The binder, a nanobody of 118 residues, covered two strand segments and the neighbouring loops on a head decoration protein from an unclassified Paracoccus. This surface offered an exposed strand edge, a patch of aromatic and aliphatic side chains, and a polar stretch carrying positive charge.

Target sequence: MAPLIDTGIRPLACLLSEASGHRSRENIALKADSGMIAPNTVLAEDATEPGKYVPAAAGATAIGIALYGGDTSEGEVFVPGLMRDAEVNVHTLIFAPDVDTAEKRVAKIAQLRAVGIIAR

Starting nanobody: QVQLVESGGGLVQAGGSLRLSCAASRSDFRFSLMGWYRQAPGKQRELVADIWIDGGPNYADSVKGRFTIARDNAKNTAYLQMNSLKPEDTAVYYCNAYPLGRRNNELWGQGTQVTVSS

Modelled complex:
């Protein structure tokens, strides 16, 4: 039986390369009441709470990627985030529900490039 | 209520070795990042080494090549192997860890004294 292809739901599935010394990562807070955030979710900083992160909605600016997921239903949770200077597999990225067209996804990918995250 | 339980400190001659351990008091916690800081008298606390849950250690320049950090995720434990110790390594060493997927900020151990005599 042939093995199943990994679709990128696992932690770290997006990561192809990163800056030496793990300078690409931070331990980040996923904002409370932001739902179940899957690994590899494209993130924006919350508009009202600096230093808290949420899935990057269509109107928000993507600035990072959750490397691990978490359930925020009982409050904020901390996970490793990929925040700069890295290369990721574009096919593993998880986008917010309203980022549902190719144009919107290309916009998020361009926003990630601005912080040094190259999606290929 | 989780605590980091440190062990392995003590007195050693210059050139000697010590191995520090840091274990979580509960097995149901996972940590995204674990590591050690140290503080010598009259100095600021400084990072010594840390390691992400998936590996990939990071070291302060002053300890590269002499210290090795590792973690055993099944035991929720980190280890710091300190070789070729120097008197300037004398400090209180504090374990530090960040809970993964939890509401908590960083956790700190109580500290363990490492003394390197010349």
């Amino acid at each position: 039986m042939a093995p199943l292809i990994d679709t990128g739901i696992r932690p770290l599935a997006c990561l192809l390369s990163e800056a030496s010394g793990h300078r690409s990562r931070e331990n980040i807070a996923l904002k409370a009441d932001s739902g179940m955030i899957a690994p590899n979710t494209v993130l924006a900083e919350d508009a009202t709470e600096p230093g808290k992160y949420v899935p990057a909605a269509a109107g928000a600016t993507a600035i990072g990627i959750a490397l691990y997921g978490g359930d925020t239903s009982e409050g904020e949770v901390f996970v490793p985030g990929l925040m700069r200077d890295a290369e990721v597999n574009v096919h593993t990225l998880i986008f917010a529900p309203d980022v549902d067209t190719a144009e919107k996804r290309v916009a998020k990918i361009a926003q990630l490039r601005a912080v040094g995250i190259i999606a290929r | 209520q989780v605590q980091l339980v440190e062990s392995g400190g003590g007195l050693v001659q210059a050139g000697g070795s010590l191995r520090l351990s840091c274990a979580a008091s509960r097995s149901d916690f996972r940590f995204s990042l674990m590591g050690w800081y140290r503080q010598a008298p009259g100095k600021q606390r400084e990072l010594v080494a840390d390691i992400w849950i998936d590996g990939g250690p990071n070291y302060a320049d002053s300890v590269k090549g002499r210290f090795t950090i590792a973690r055993d995720n099944a035991k929720n434990t980190a280890y710091l192997q300190m070789n070729s110790l120097k008197p300037e390594d004398t400090a209180v060493y504090y374990c530090n860890a960040y809970p993964l997927g939890r509401r908590n900020n960083e956790l700190w151990g109580q500290g363990t004294q490492v003394t390197v005599s010349s």

All structures and outcomes here were computed predictions, and none was tested by experiment. Residues are numbered sequentially along each chain, with no antibody scheme.

At the start, the binder's CDR3 paired with the backbone of target F78 through G101 and R102. Binder L100 lay against target Y68 and V79, while binder S32 and Y98 met target N27. In CDR2, W52 rested on target H22, R25 and P80, I53 on target Y68, and D54 formed a salt bridge with target R25. Each step mutated the reference, meaning the best binder so far, and was compared with it.

Step 1 made R30->S + S32->A + N104->P, and as long as this set was included, the binder was expected to underperform the reference. No reliable pose emerged. S32 had hydrogen bonded to target N27 and leaned on target P80, whereas R30 and N104 had little or no contact. Losing the serine hydroxyl or stiffening CDR3 with proline could have mattered, but the effects were not separated.

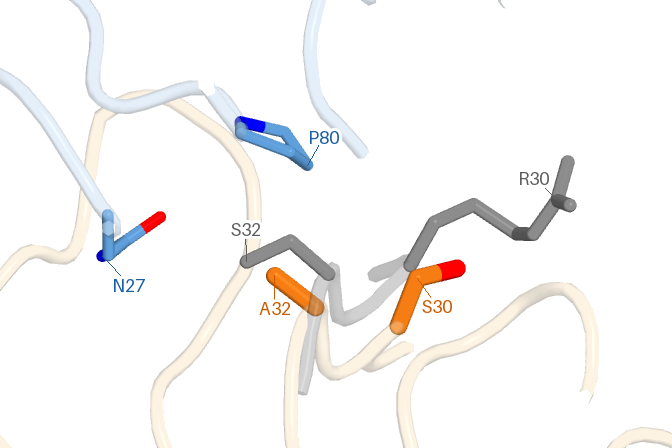
Binder S32->A and R30->S with target N27 and P80, showing old side chains in gray, new ones in orange and target residues in blue. The close-ups each come from a single predicted structure, whose polar contacts are dashed; some don't hold up in repeat predictions, and the text doesn't count them.

The L100->R + R102->G + R103->Y variant of step 2 showed greatly reduced predicted binding and could not be placed with confidence. It put a charge where leucine had met target Y68 and V79, brought flexible glycine into the pairing with target F78, and replaced the arginine bonded to the backbone of target E74. Any of these might have contributed.

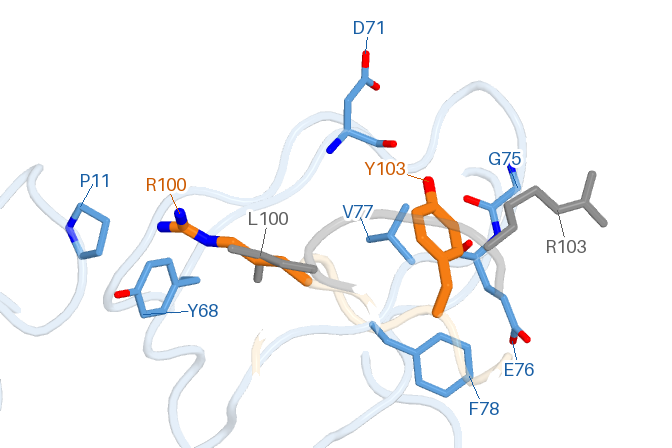
Binder R103->Y and L100->R, overlaid on the reference pose, with target residues including Y68, D71, E76 and F78.

For step 3 the change was N105->I, and the computed verdict was strongly destabilizing for binding. The CDR3 asparagine had rested against target F78, but isoleucine gave no dependable pose. Despite its aromatic neighbour, this position may have needed a polar side chain or one without a beta branch.

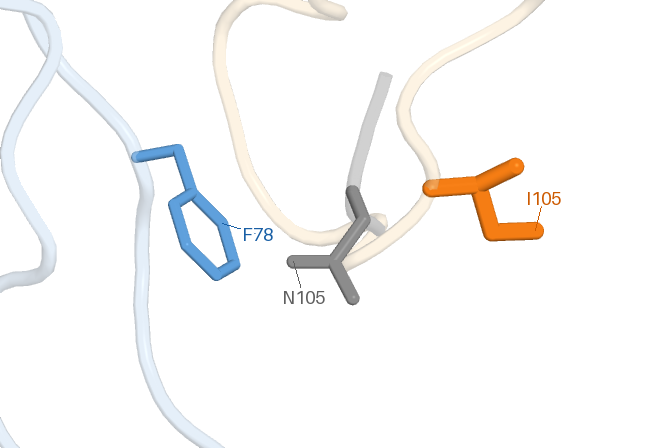
Binder N105->I beside target F78.

When N104->L was introduced in step 4, the modelled complex was much tighter, and this variant became the reference. Both residues only grazed target F78, although the adjacent binder R103 gained packing against target E74. Direct contacts did not explain so large a gain; leucine may have favoured a CDR3 shape that suited the target.

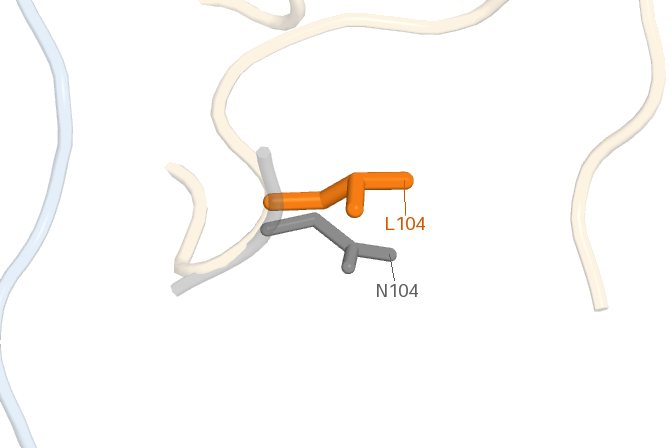
Binder N104->L, with no target residue near enough to draw.

Step 5 flagged L100->Y for a large predicted affinity loss. In the reference, this CDR3 leucine sat against target Y68, V79 and P80, a good match for a nonpolar side chain. With tyrosine in the otherwise unchanged binder, the pose was too uncertain to reveal a cause.

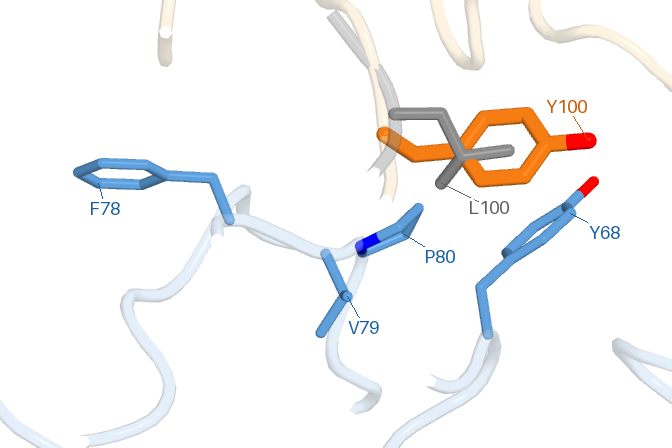
Binder L100->Y with target Y68, F78, V79 and P80.

As long as it carried I51->V + P57->D + N105->S, the binder of step 6 was predicted to trail the reference. V51 lost a faint contact with target H22, which D57 retained. S105 still lay on target F78 but reached target N27 through a backbone hydrogen bond, replacing the bond made by asparagine. The hydrogen bonds from binder S32 to target N27 and binder G56 to target H22 disappeared, as did binder R103's packing on target E74, suggesting a general loosening.

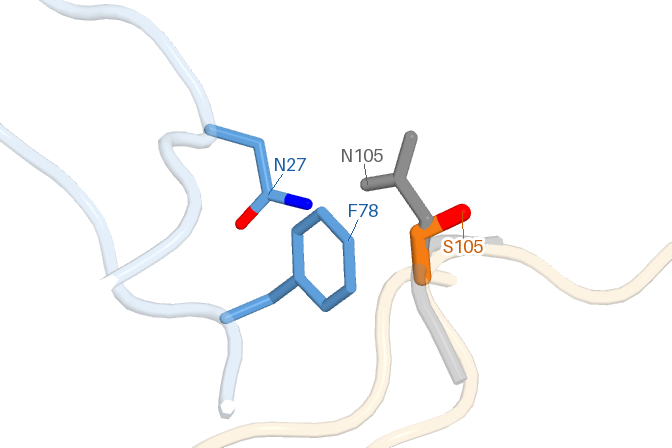
Binder N105->S with target N27 and F78.

In step 7, the S32->W + N58->Y + N105->Y variant showed far poorer computed binding. S32 and N105 had both hydrogen bonded to target N27, and N58 in CDR2 had lain against target H22. Large rings may have crowded the area around target N27, but without a trustworthy pose no single mutation could be blamed.

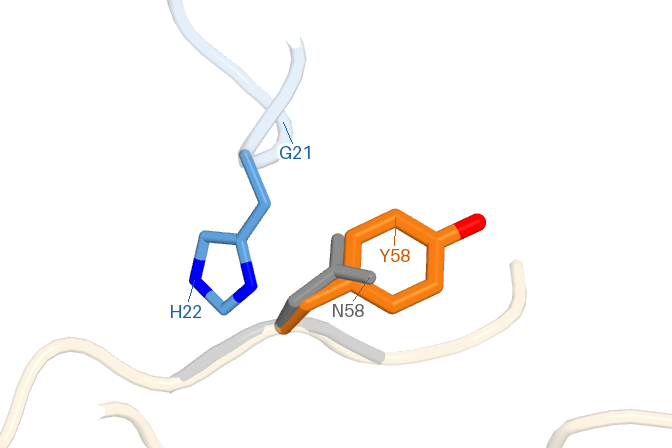
Binder N58->Y, superimposed on the reference pose, with target G21 and H22.

The change in step 8 was W52->E + P57->Y + L104->V, predicted to be strongly destabilizing for binding. The binder's position was left unresolved. W52 had spanned target H22, R25 and P80 and hydrogen bonded to the histidine, so losing its broad ring was a plausible cause. However, the set also removed the leucine that had helped in step 4.

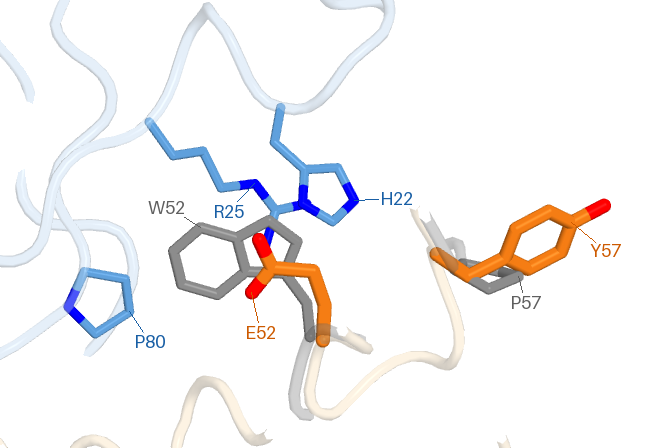
Binder W52->E and P57->Y, overlaid on the reference pose, with target H22, R25 and P80.

When L100->Y + G101->L + R102->H was introduced in step 9, the predicted complex was much weaker and had no settled arrangement. G101 and R102 had supplied the backbone pairing with target F78, which a side chain in place of glycine might have disturbed. L100->Y had already caused a large drop alone, so the cost of the other mutations remained unknown.

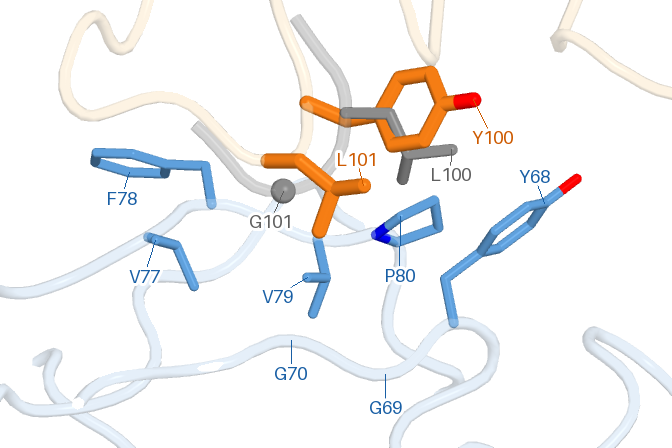
Binder L100->Y and G101->L with target Y68 to G70 and V77 to P80.

Step 10 flagged G56->A + N58->Y + L100->Y for a steep fall in expected affinity. G56 had made a backbone hydrogen bond to target H22, with binder N58 against the same residue. Glycine permits backbone angles that alanine disfavours, so CDR2 may have been distorted, but no firm pose was available to check this.

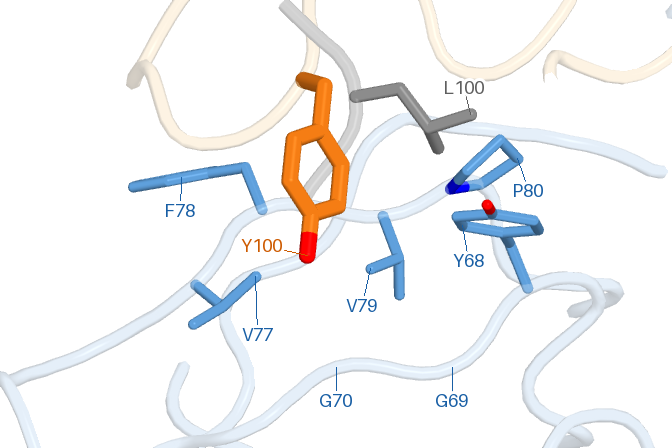
Binder L100->Y with target residues including Y68, G69, V79 and P80.

With P99->V included in step 11, the binder was expected to fall far behind the reference. Proline had only brushed target F78, and valine brushed target N27 and F78. These marginal contacts did not account for the result. Proline restricts the backbone and may have helped hold this version of CDR3 in place.

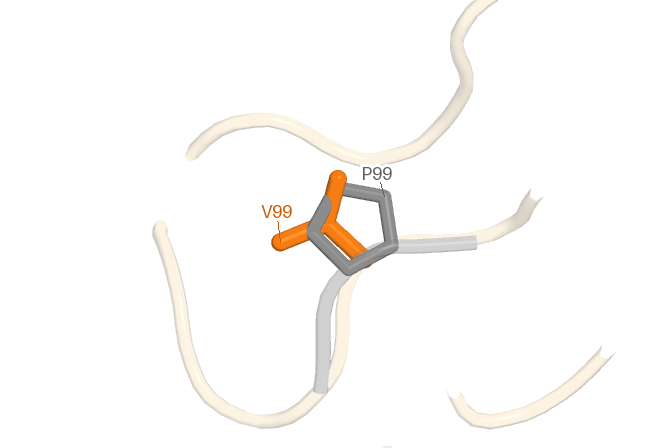
Binder P99->V, with no target residue within drawing range.

The L33->F variant of step 12 showed sharply reduced binding in the prediction. This CDR1 leucine had scarcely reached target H22, yet phenylalanine left no credible pose. With so little contact to lose, an indirect effect seemed likelier, such as the ring displacing nearby binder residues.

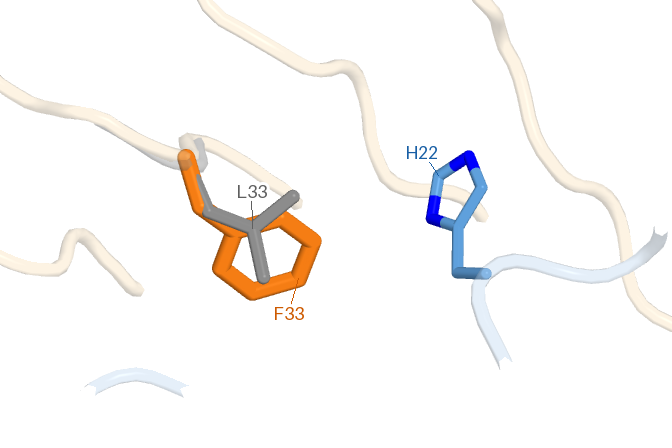
Binder L33->F, placed on the reference pose, with target H22.

For step 13 the change was Y98->K, and the modelled verdict was heavily destabilizing for binding. Lysine still met target N27, as tyrosine had, but binder N105 lost its hydrogen bond to that residue. Binder R103 gave up target E74 for E76, and binder W52 gained contact with target E26. A flexible, charged chain apparently supported this region less well than a flat ring.

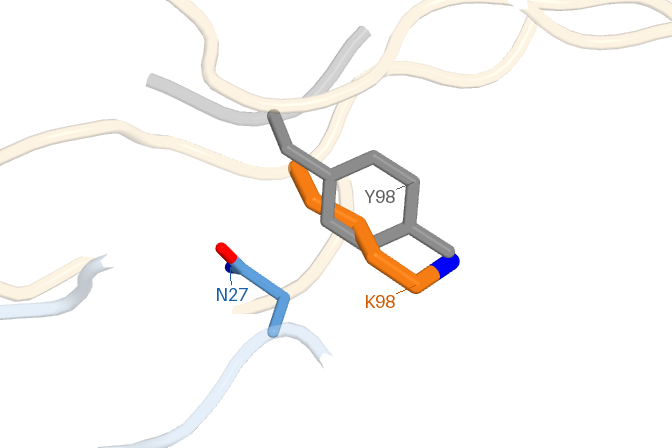
Binder Y98->K beside target N27.

When L100->Q was introduced in step 14, the computed complex was far weaker, with no well-defined pose. Glutamine is close to leucine in size, so its polar amide was probably a poor substitute against the largely nonpolar surface of target Y68, V79 and P80.

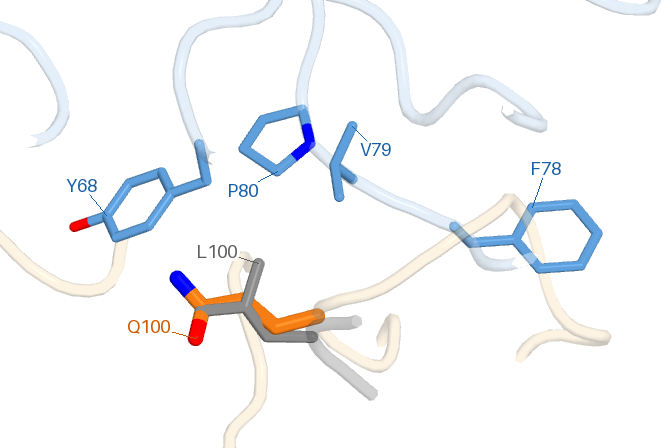
Binder L100->Q, overlaid on the reference pose, with target Y68, F78, V79 and P80.

Step 15 flagged R102->N for a predicted affinity loss. The backbone pairing with target F78 survived, but binder R103 no longer packed against target E74. Although position 102 bonded through its main chain, its side chain may have influenced how the adjoining loop sat.

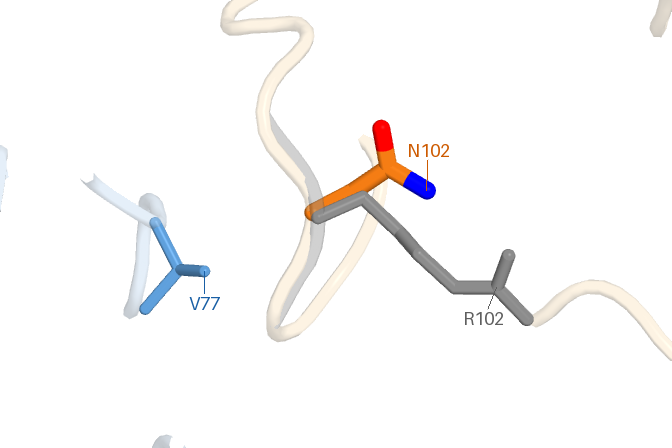
Binder R102->N beside target V77.

As long as D54->W + P57->L + R103->K was present, the binder of step 16 was predicted to lag far behind the reference. D54 had touched target L12 and paired with target R25, P57 had skimmed target H22, and R103 had held target E74. The new pose was uncertain. Tryptophan cannot form the salt bridge, which made it a likely but unproven contributor.

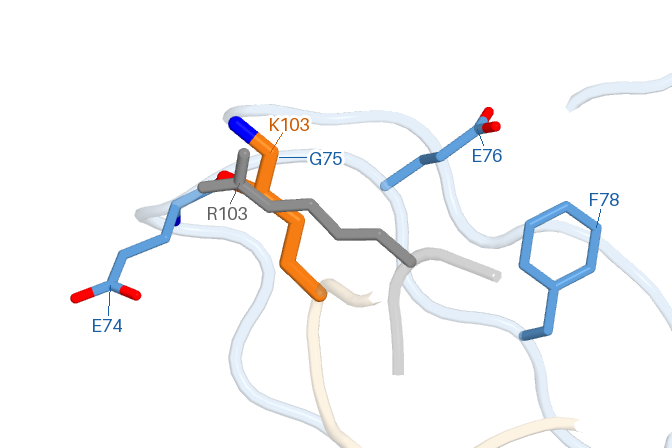
Binder R103->K with target E74, G75, E76 and F78.

The D54->R variant of step 17 showed much weaker modelled binding and no convincing placement. It set a positive charge where aspartate had paired with target R25. Together with step 16, this suggested a need for a small acidic residue, although charge and size were not tested separately.

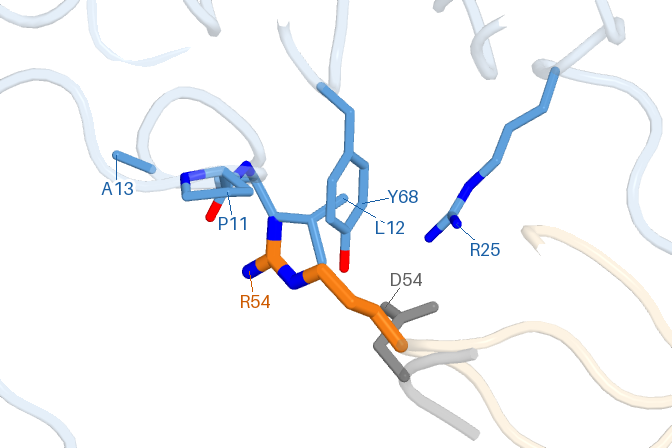
Binder D54->R, superimposed on the reference pose, with target P11, L12, A13, R25 and Y68.

For step 18 the change was N58->Y + P99->V + L100->Y, and the predicted verdict was stabilizing for binding, making this the new reference. Y100 kept leucine's contacts with target Y68, V79 and P80 and added a hydrogen bond to the backbone of target G69. V99 made a backbone hydrogen bond to target N27, which proline had not. Y58 lay against target G21 and R23 instead of H22, and binder D50 gained a salt bridge with target R23. Binder W52 also reached target E26, while binder R103 moved from target E74 to E76.

P99->V and L100->Y had each done much worse alone, as had N58->Y + L100->Y when accompanied by G56->A. The mutations therefore seemed to depend on one another, perhaps because replacing proline let CDR3 seat the tyrosine. N58->Y was never tried alone, so the credit belonged to the set.

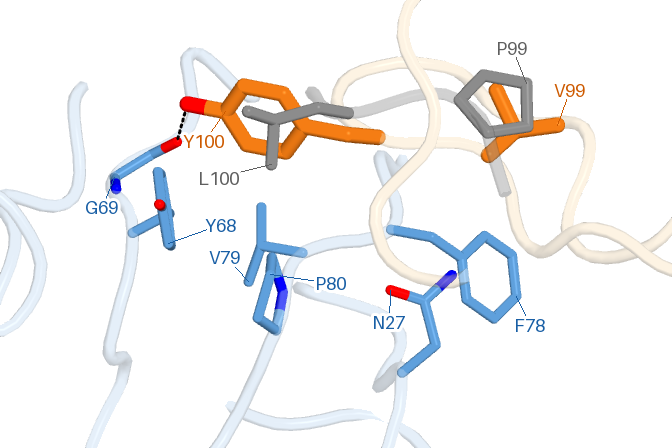
Binder L100->Y and P99->V with target N27, Y68, G69, F78, V79 and P80.

The best design overall carried N58->Y + P99->V + L100->Y + N104->L. It was predicted to bind far better than the starting nanobody, and its interface was modelled with confidence.

Final nanobody: QVQLVESGGGLVQAGGSLRLSCAASRSDFRFSLMGWYRQAPGKQRELVADIWIDGGPYYADSVKGRFTIARDNAKNTAYLQMNSLKPEDTAVYYCNAYVYGRRLNELWGQGTQVTVSS

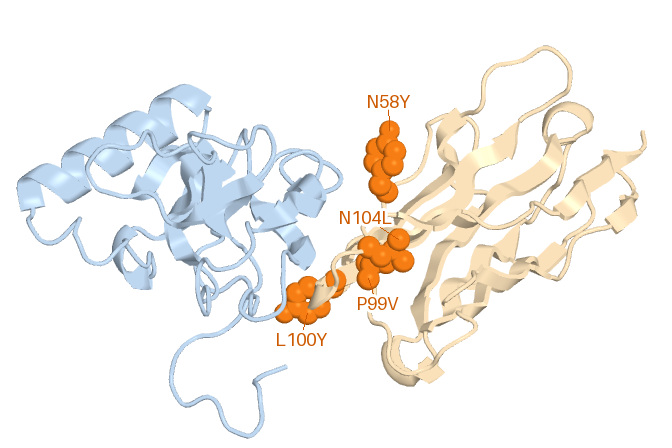
The whole final complex, with the target in pale blue, the binder in pale orange and side chains changed from the start as orange spheres.

Against this target, the predictions favoured a CDR3 that paired with the backbone of target F78 through G101 and R102 and covered target Y68, V79 and P80 with a largely hydrophobic residue at binder position 100. Leucine served there, while tyrosine was favoured only alongside binder V99 and Y58. Leucine was preferred to asparagine at binder position 104 despite minimal contact. Around target N27, the preferred designs kept small hydrogen bonding residues at binder positions 32 and 105 and an aromatic ring at 98. In CDR2 they kept the broad W52, glycine at 56 and acidic D54 facing target R25, with binder D50 and Y58 engaging target R23 in the best design.

The predictions argued against positive charge at binder positions 54 and 98, and against glutamine at 100, asparagine at 102, isoleucine at 105 and phenylalanine at 33. They also disfavoured introducing either V99 or Y100 into the binder alone.